The target was a monooxygenase from Actinomycetota: MTATREVGVDLQESGEDVRRMVTAIEKDNPGMRVTHLPGLIKVNSPGKLVIKRETIEDELGREWETHEFQLSIVSYYGNISDYDDDEIVISWDH

The starting antibody Fv had a heavy chain (HC) and a light chain (LC), each numbered sequentially: VH: QVQLVQSGAEVKKPGSSVKVSCKASGYDFTIHNISWVRQAPGQGLEYLGIIIPVFDVANYNEKFKGRVTITADKSTSTAYMELSSLRSEDTAVYYCARFSARRRYEDYNGAVWGQGTMVTVSS VL: DVVMTQSPLSLPVTLGQPASISCRSSQSLVRSYGNPKLYWFQQRPGQSPRRLIYEVSYRDSGVPDRFSGSGSGTDFTLKISRVEAEDVGVYYCMQRRELQYTFGQGTKLEIK

In silico complex, binder last:
């Protein structure tokens, strides 16, 4: 038995908006870990990370597009296994 | 206004490769995906794969993995599909398509299909 | 893979009468929120496909209101309330619940 391989993103710490995005992502990804570093927020999730437009919009209190997520990312770990105007999924699946 | 314009018809021999282009206009190419679909004569629609320009990654139908390569050139707003090791059963019309929809925003961009590119594989 | 199964595959219809096309998926097309990711396309003879319906029931711009979509989960229906001559063609359902998109086999609608 092996542990599930983690996936994740490193987000540029740019203020309150990114912290609210992390809150939204936490709501949608049980078991994920958040590590706060200078200028950076590291997010790791066992096996799968889902970024949902609706949850982020609720936390931000404004419109947000899934393509805007790219502007917040420093790096990601895993594959983009789904991507459209409603959500982004990072996992090791294809 | 939104258009996908494909390269012209091709006749190929078995064992060769074909590369079809799909030039996008009327929208921001870098934020919307382009899918590739083919249709053999008298047959239904078959998905080949997709390019995700935001992340510069492609995803392929497992049936074609190893023979298909899908790419994008952001500077020319053009997607490409290359199919290698051609066989007679690859004879088909090849389409590019954009399937984006944002129901929440009234500025709906709909699904758009290219005009199709006939690829004939014959000896 | 999500398998999409259409019925009937051939649909002869008298002009002015209703038509109904069924599409069933091997898995639910619902994500965690929003409508099921089920689309309907029309391909008239000699033309590229065009989208009629997105997300089960929403008509694309320019699609006549005699076309309607319904369904949930794994069972979906496209209806044409009164078939017109211009409706001849092949109709496909497609799922985009997963990035590995799949189409139904197609339903050929003809005027008898």
């Amino acid at each position: 038995m092996t542990a599930t391989r983690e996936v994740g993103v490193d987000l540029q710490e740019s203020g309150e908006d990114v912290r609210r995005m992390v809150t939204a992502i936490e709501k949608d990804n049980p078991g994920m870990r958040v590590t706060h570093l200078p200028g950076l927020i590291k997010v790791n999730s066992p096996g799968k990370l889902v970024i949902k437009r609706e949850t982020i919009e609720d936390e931000l209190g404004r419109e947000w597009e899934t393509h805007e997520f790219q502007l917040s990312i420093v790096s990601y770990y895993g594959n983009i296994s789904d991507y459209d105007d409603d959500e982004i999924v990072i996992s090791w699946d294809h | 206004q939104v258009q996908l314009v494909q390269s012209g018809a091709e006749v190929k021999k078995p064992g060769s490769s074909v590369k079809v282009s799909c030039k996008a206009s009327g929208y921001d190419f870098t934020i919307h995906n382009i899918s590739w679909v083919r249709q053999a004569p008298g047959q239904g629609l078959e998905y080949l794969g997709i390019i995700i320009p935001v992340f510069d990654v492609a995803n392929y139908n497992e049936k074609f993995k190893g023979r298909v390569t899908i790419t994008a050139d952001k500077s020319t707003s053009t997607a490409y599909m290359e199919l290698s090791s051609l066989r007679s059963e690859d004879t088909a019309v090849y389409y590019c398509a954009r399937f984006s929809a944002r129901r929440r925003y009234e500025d709906y961009n709909g699904a758009v299909w290219g005009q199709g590119t006939m690829v004939t594989v014959s000896s | 893979d999500v398998v999409m199964t259409q019925s009937p595959l051939s649909l002869p219809v008298t002009l002015g009468q209703p038509a109904s096309i069924s599409c069933r998926s091997s898995q639910s097309l619902v994500r965690s929120y929003g409508n099921p990711k089920l689309y309907w396309f029309q391909q008239r003879p000699g033309q590229s496909p065009r989208r009629l319906i997105y997300e089960v029931s929403y008509r694309d711009s320019g699609v006549p209101d005699r076309f309607s979509g319904s369904g949930s989960g794994t069972d979906f229906t496209l209806k044409i309330s009164r078939v017109e001559a211009e409706d001849v063609g092949v109709y496909y359902c497609m799922q985009r619940r997963e990035l590995q998109y799949t189409f139904g086999q197609g339903t050929k609608l003809e005027i008898k």

All structures and effects on binding were predicted, not measured, and may be mistaken.

The first variant changed F to Y at HC position 55, where the phenylalanine lay against target I73, Y76, I80 and Y83. It scored below the starting design, which remained the template, the best design so far. The tyrosine traded target Y76 for Q70, and its hydroxyl may have suited this largely hydrophobic patch poorly.

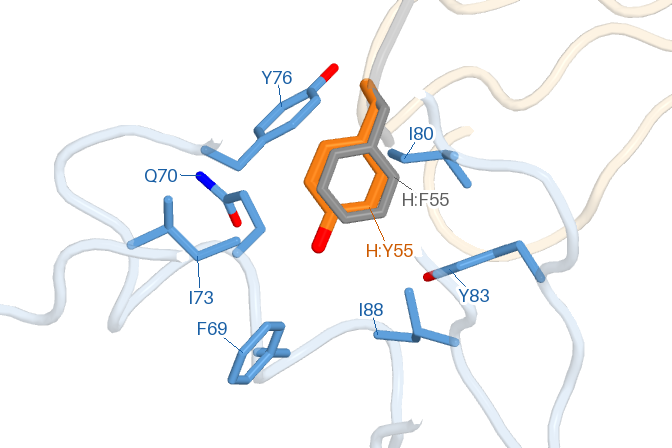
F (gray) to Y (orange) at HC position 55, with target residues including Q70, I73, Y76, I80 and Y83 in blue. These views use one predicted model apiece and draw its polar contacts as dashes; the text counts only contacts that most of the models share.

Next, F to K at HC position 55, on that same patch, was paired with R to K at LC position 31, whose arginine formed salt bridges with target D82, D84 and E87. This variant scored far below the template. It could not be placed reliably on the target; burying a charge in the patch was one possible cause.

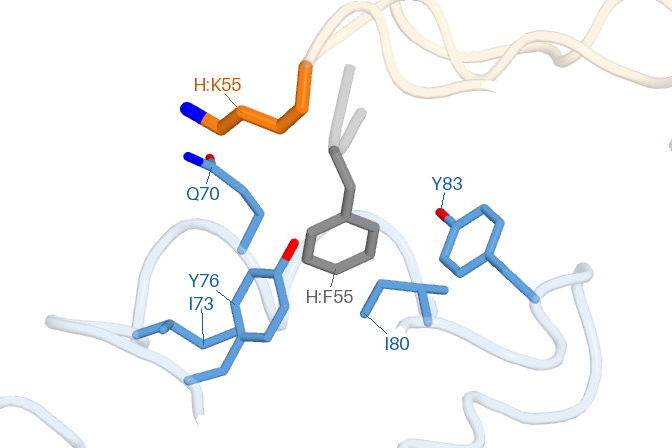
F to K at HC position 55, overlaid on the earlier pose beside target I73, Y76, I80 and Y83.

Y to H at LC position 33 replaced a ring that rested on target K52, E54 and D86 and hydrogen-bonded to the nearby backbone. The result was about level with the template. Histidine kept only the target K52 contact, suggesting that the tyrosine's hydrogen bonds were dispensable.

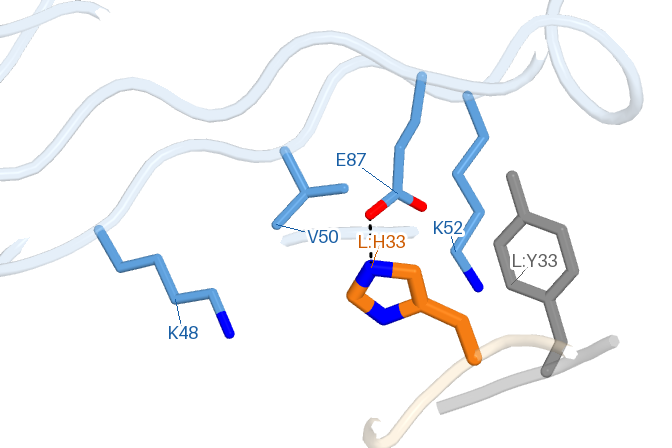
Y to H at LC position 33, with the old binder overlaid on the new pose near target V50, K52 and E87.

R to E at HC position 104 came with S to N at LC position 32. The arginine had paired with target E57 while lying near the like-charged R53, and the serine had hydrogen-bonded to target K52. The variant scored roughly even with the template. It adopted a different pose, with HC E104 making no lasting contact and LC N32 bonding to target E54, so neither replacement could be judged alone.

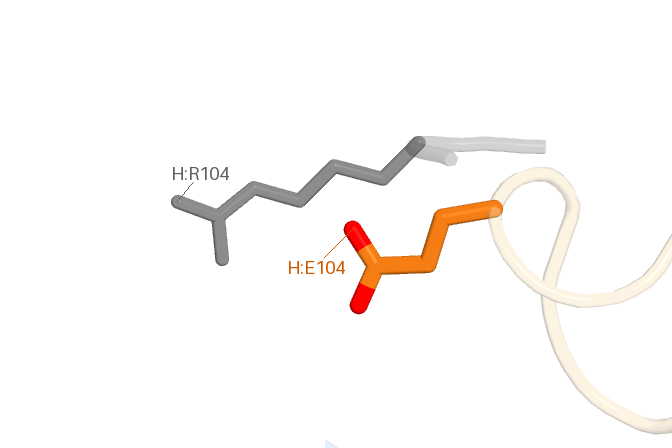
R to E at HC position 104, with the old binder overlaid on the new pose and no target residue close enough to draw.

Another variant combined I to D at HC position 31, which touched target H67, with R to K at LC position 96, which formed salt bridges with target D84 and D85. It fell below the template. HC D31 added a hydrogen bond to target H67, but LC K96 held no stable contact. Lysine may have lacked the reach and forked tip that let arginine bridge those acids.

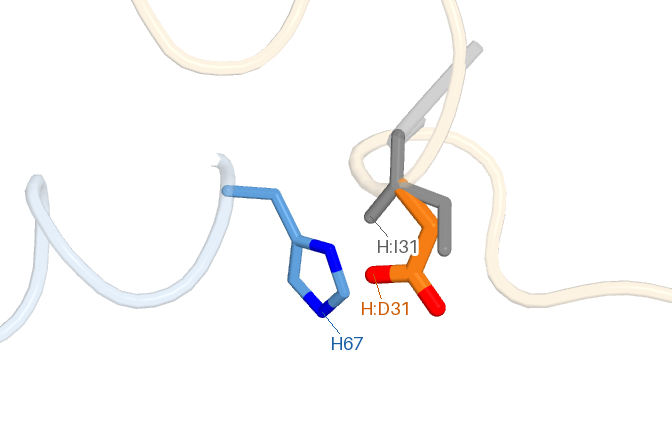
I to D at HC position 31, beside target H67.

F to V at HC position 55 removed the ring lying across target I73, Y76, I80 and Y83. The score came in below the template's. Valine reached only target I80 and Y83 and was probably too small to cover the patch.

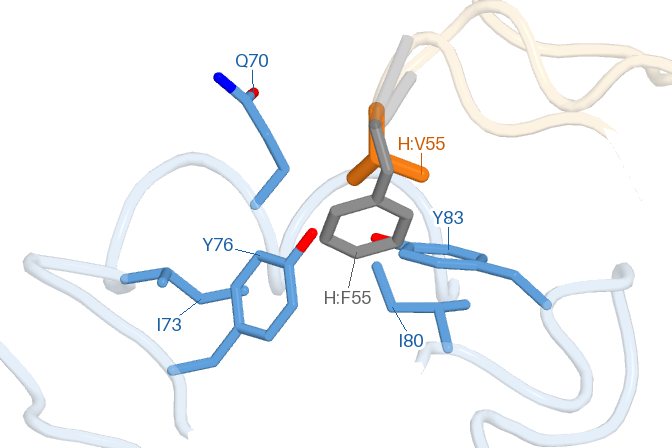
F to V at HC position 55, with target I73, Y76, I80 and Y83.

K to N at LC position 37 replaced a lysine paired with target D86. Variant and template scored about the same. The asparagine hydrogen-bonded to target D84, while LC R96 took over the salt bridge to target D82 from LC R31. This polar network seemed able to rearrange at little cost.

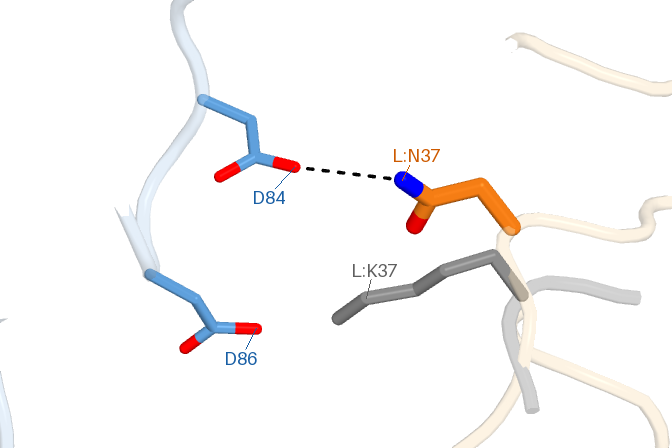
K to N at LC position 37, near target D84 and D86.

I to R at HC position 52, which sat against target Y83, was tried with R to K at LC position 97, which only grazed target D82. The pair scored far below the template. No dependable pose emerged. A long, charged side chain crowding target Y83 was a plausible cause, though it was never tested alone.

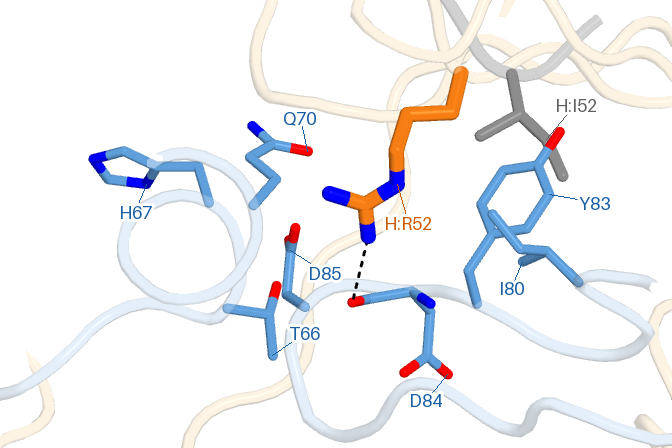
I to R at HC position 52, with target H67, Q70, I80 and Y83.

V to I at HC position 54, which touched target Q70, accompanied R to S at LC position 31, the partner of target D82, D84 and E87. This variant scored above the template and took its place. HC I54 reached target H67 and Y83 as well as Q70. LC S31 made no persistent contact, and LC K37 gained a salt bridge to target D84. Fuller packing may have outweighed the lost arginine bridges, but the credit could not be assigned to either replacement.

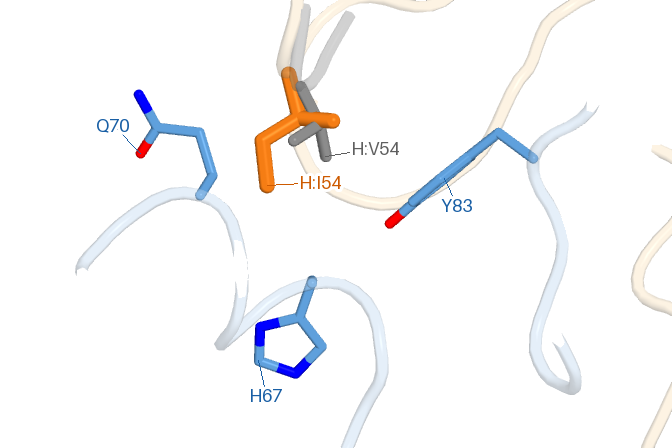
V to I at HC position 54, with target H67, Q70 and Y83.

On the new template, R to H at HC position 102 was combined with D to H at HC position 107. The arginine lay against target R53 and D85, with a backbone hydrogen bond to the latter; the aspartate had no regular partner. The variant landed far below the template. HC H102 hydrogen-bonded to target R53 but lost D85, while HC H107 stayed unengaged. Losing a positive charge beside the target's acidic loop may have been responsible.

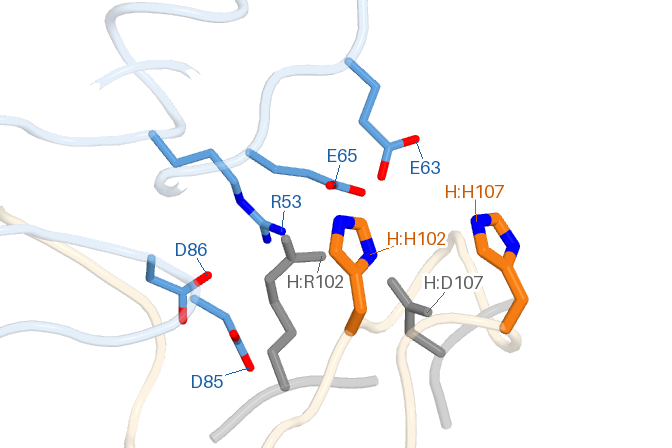
R to H at HC position 102 and D to H at HC position 107, with target R53, E65 and D85.

F to Y at HC position 55 was then repeated, with the phenylalanine now touching target Q70, I73, I80 and Y83. This time it scored far below the template. Tyrosine kept the same neighbors, although a backbone hydrogen bond between HC I31 and target Y83 disappeared. The hydroxyl again seemed unwelcome, but the contacts did not fully explain the size of the drop.

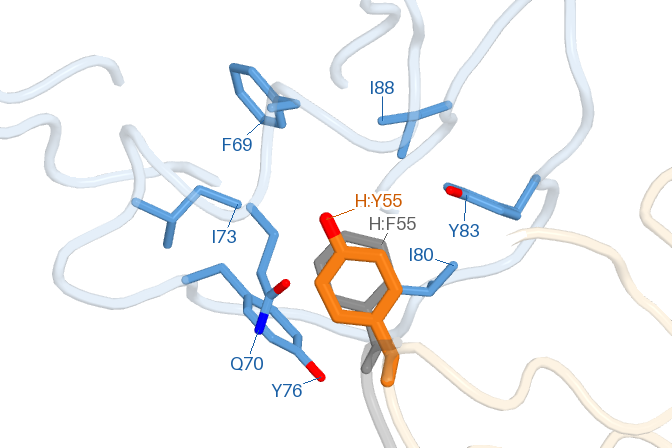
F to Y at HC position 55, among target Q70, I73, I80 and Y83.

The next variant joined F to Y at HC position 55 with I to V at HC position 54, whose isoleucine touched target H67, Q70 and Y83. It too scored far below the template. Valine lost target H67, tyrosine added target Y76, and the same backbone bond vanished. A smaller neighbor did not rescue tyrosine, which argued against simple crowding by HC I54.

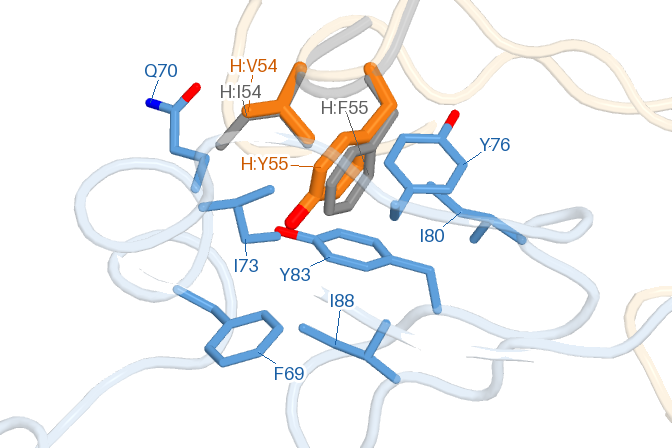
F to Y at HC position 55 and I to V at HC position 54, with target Q70, Y76, I80 and Y83.

E to G at LC position 98 removed a glutamate that rested on target S81, close to the negatively charged D93. Scoring above the template, this variant was carried forward. Glycine only brushed target S81 and D82, while LC Y33 regained contacts with target E54 and D86. Relief of charge repulsion was the likely reason, perhaps helped by a more flexible loop.

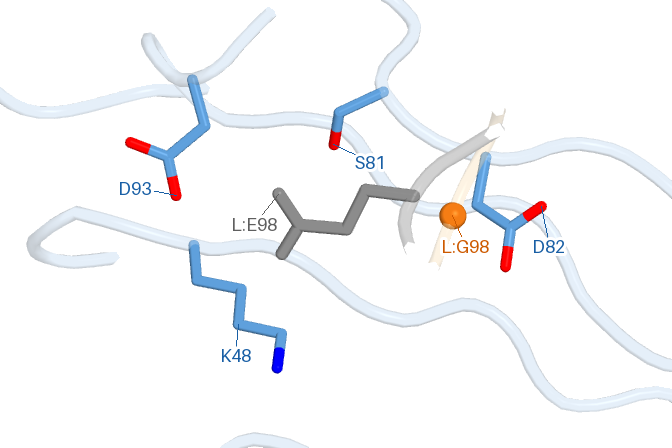
E to G at LC position 98, with target S81, D82 and D93.

I to D at HC position 31, against target H67, returned alongside A to N at HC position 101, which scarcely reached target D85. The score was essentially unchanged from the template's. HC D31 hydrogen-bonded to target H67 and HC N101 made a backbone hydrogen bond with target D85, but HC I54 lost its hold on target H67, possibly cancelling any gain.

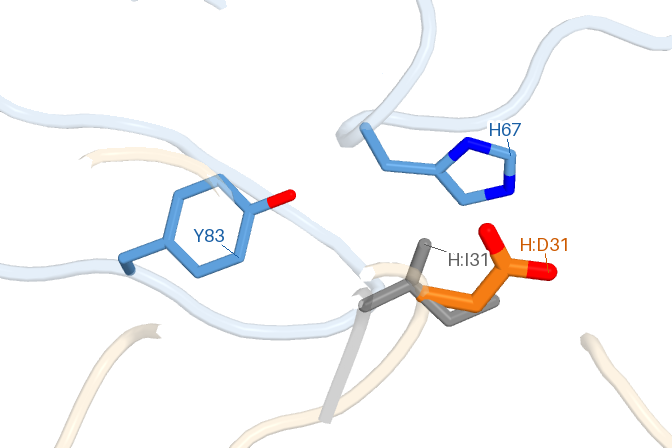
I to D at HC position 31, near target H67 and Y83.

A to N at HC position 101, on the fringe of target D85, was also tried alone. It scored on a par with the template. Asparagine merely skimmed target D84, D85 and D86. A new hydrogen bond from HC S100 to target D85 may have balanced the lost salt bridge between LC K37 and target D86.

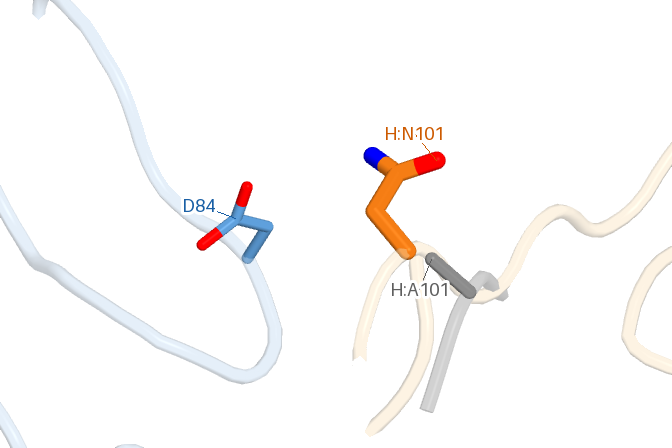
A to N at HC position 101, beside target D84.

The best design carried V to I at HC position 54, R to S at LC position 31 and E to G at LC position 98. It scored far above the start, with a confidently predicted interface: VH: QVQLVQSGAEVKKPGSSVKVSCKASGYDFTIHNISWVRQAPGQGLEYLGIIIPIFDVANYNEKFKGRVTITADKSTSTAYMELSSLRSEDTAVYYCARFSARRRYEDYNGAVWGQGTMVTVSS VL: DVVMTQSPLSLPVTLGQPASISCRSSQSLVSSYGNPKLYWFQQRPGQSPRRLIYEVSYRDSGVPDRFSGSGSGTDFTLKISRVEAEDVGVYYCMQRRGLQYTFGQGTKLEIK

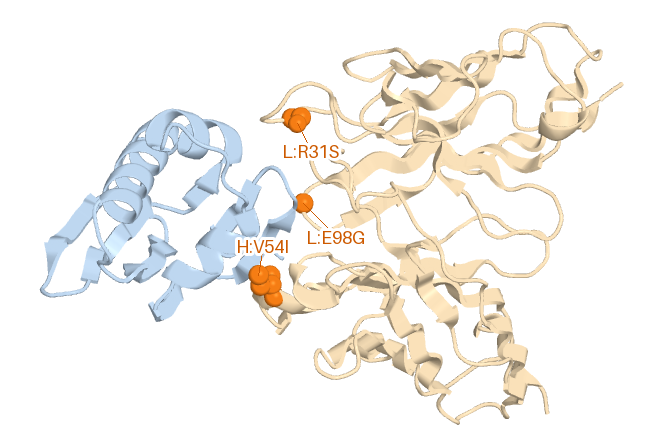
The final complex, with the target pale blue, the binder pale orange and the side chains changed from the start as orange spheres.

Overall, the predictions favored hydrophobic cover for the target surface around Q70, I73, I80 and Y83, supplied by HC I52, I54 and F55. Phenylalanine at HC position 55 scored above both tyrosine and valine, and variants that included a positive charge at HC position 52 or 55 fared very poorly.

Opposite the target's acids, the predictions favored well-placed positive side chains. In the final model LC R96 paired with target D82 and D84, and HC R102 with target E65 and D85; variants replacing either scored below their templates, though each carried a second replacement. Not every salt bridge appeared necessary, since variants without LC R31, LC K37 or HC R104 held up. At LC position 98, near target D93, the preference was for small, neutral glycine over another negative charge.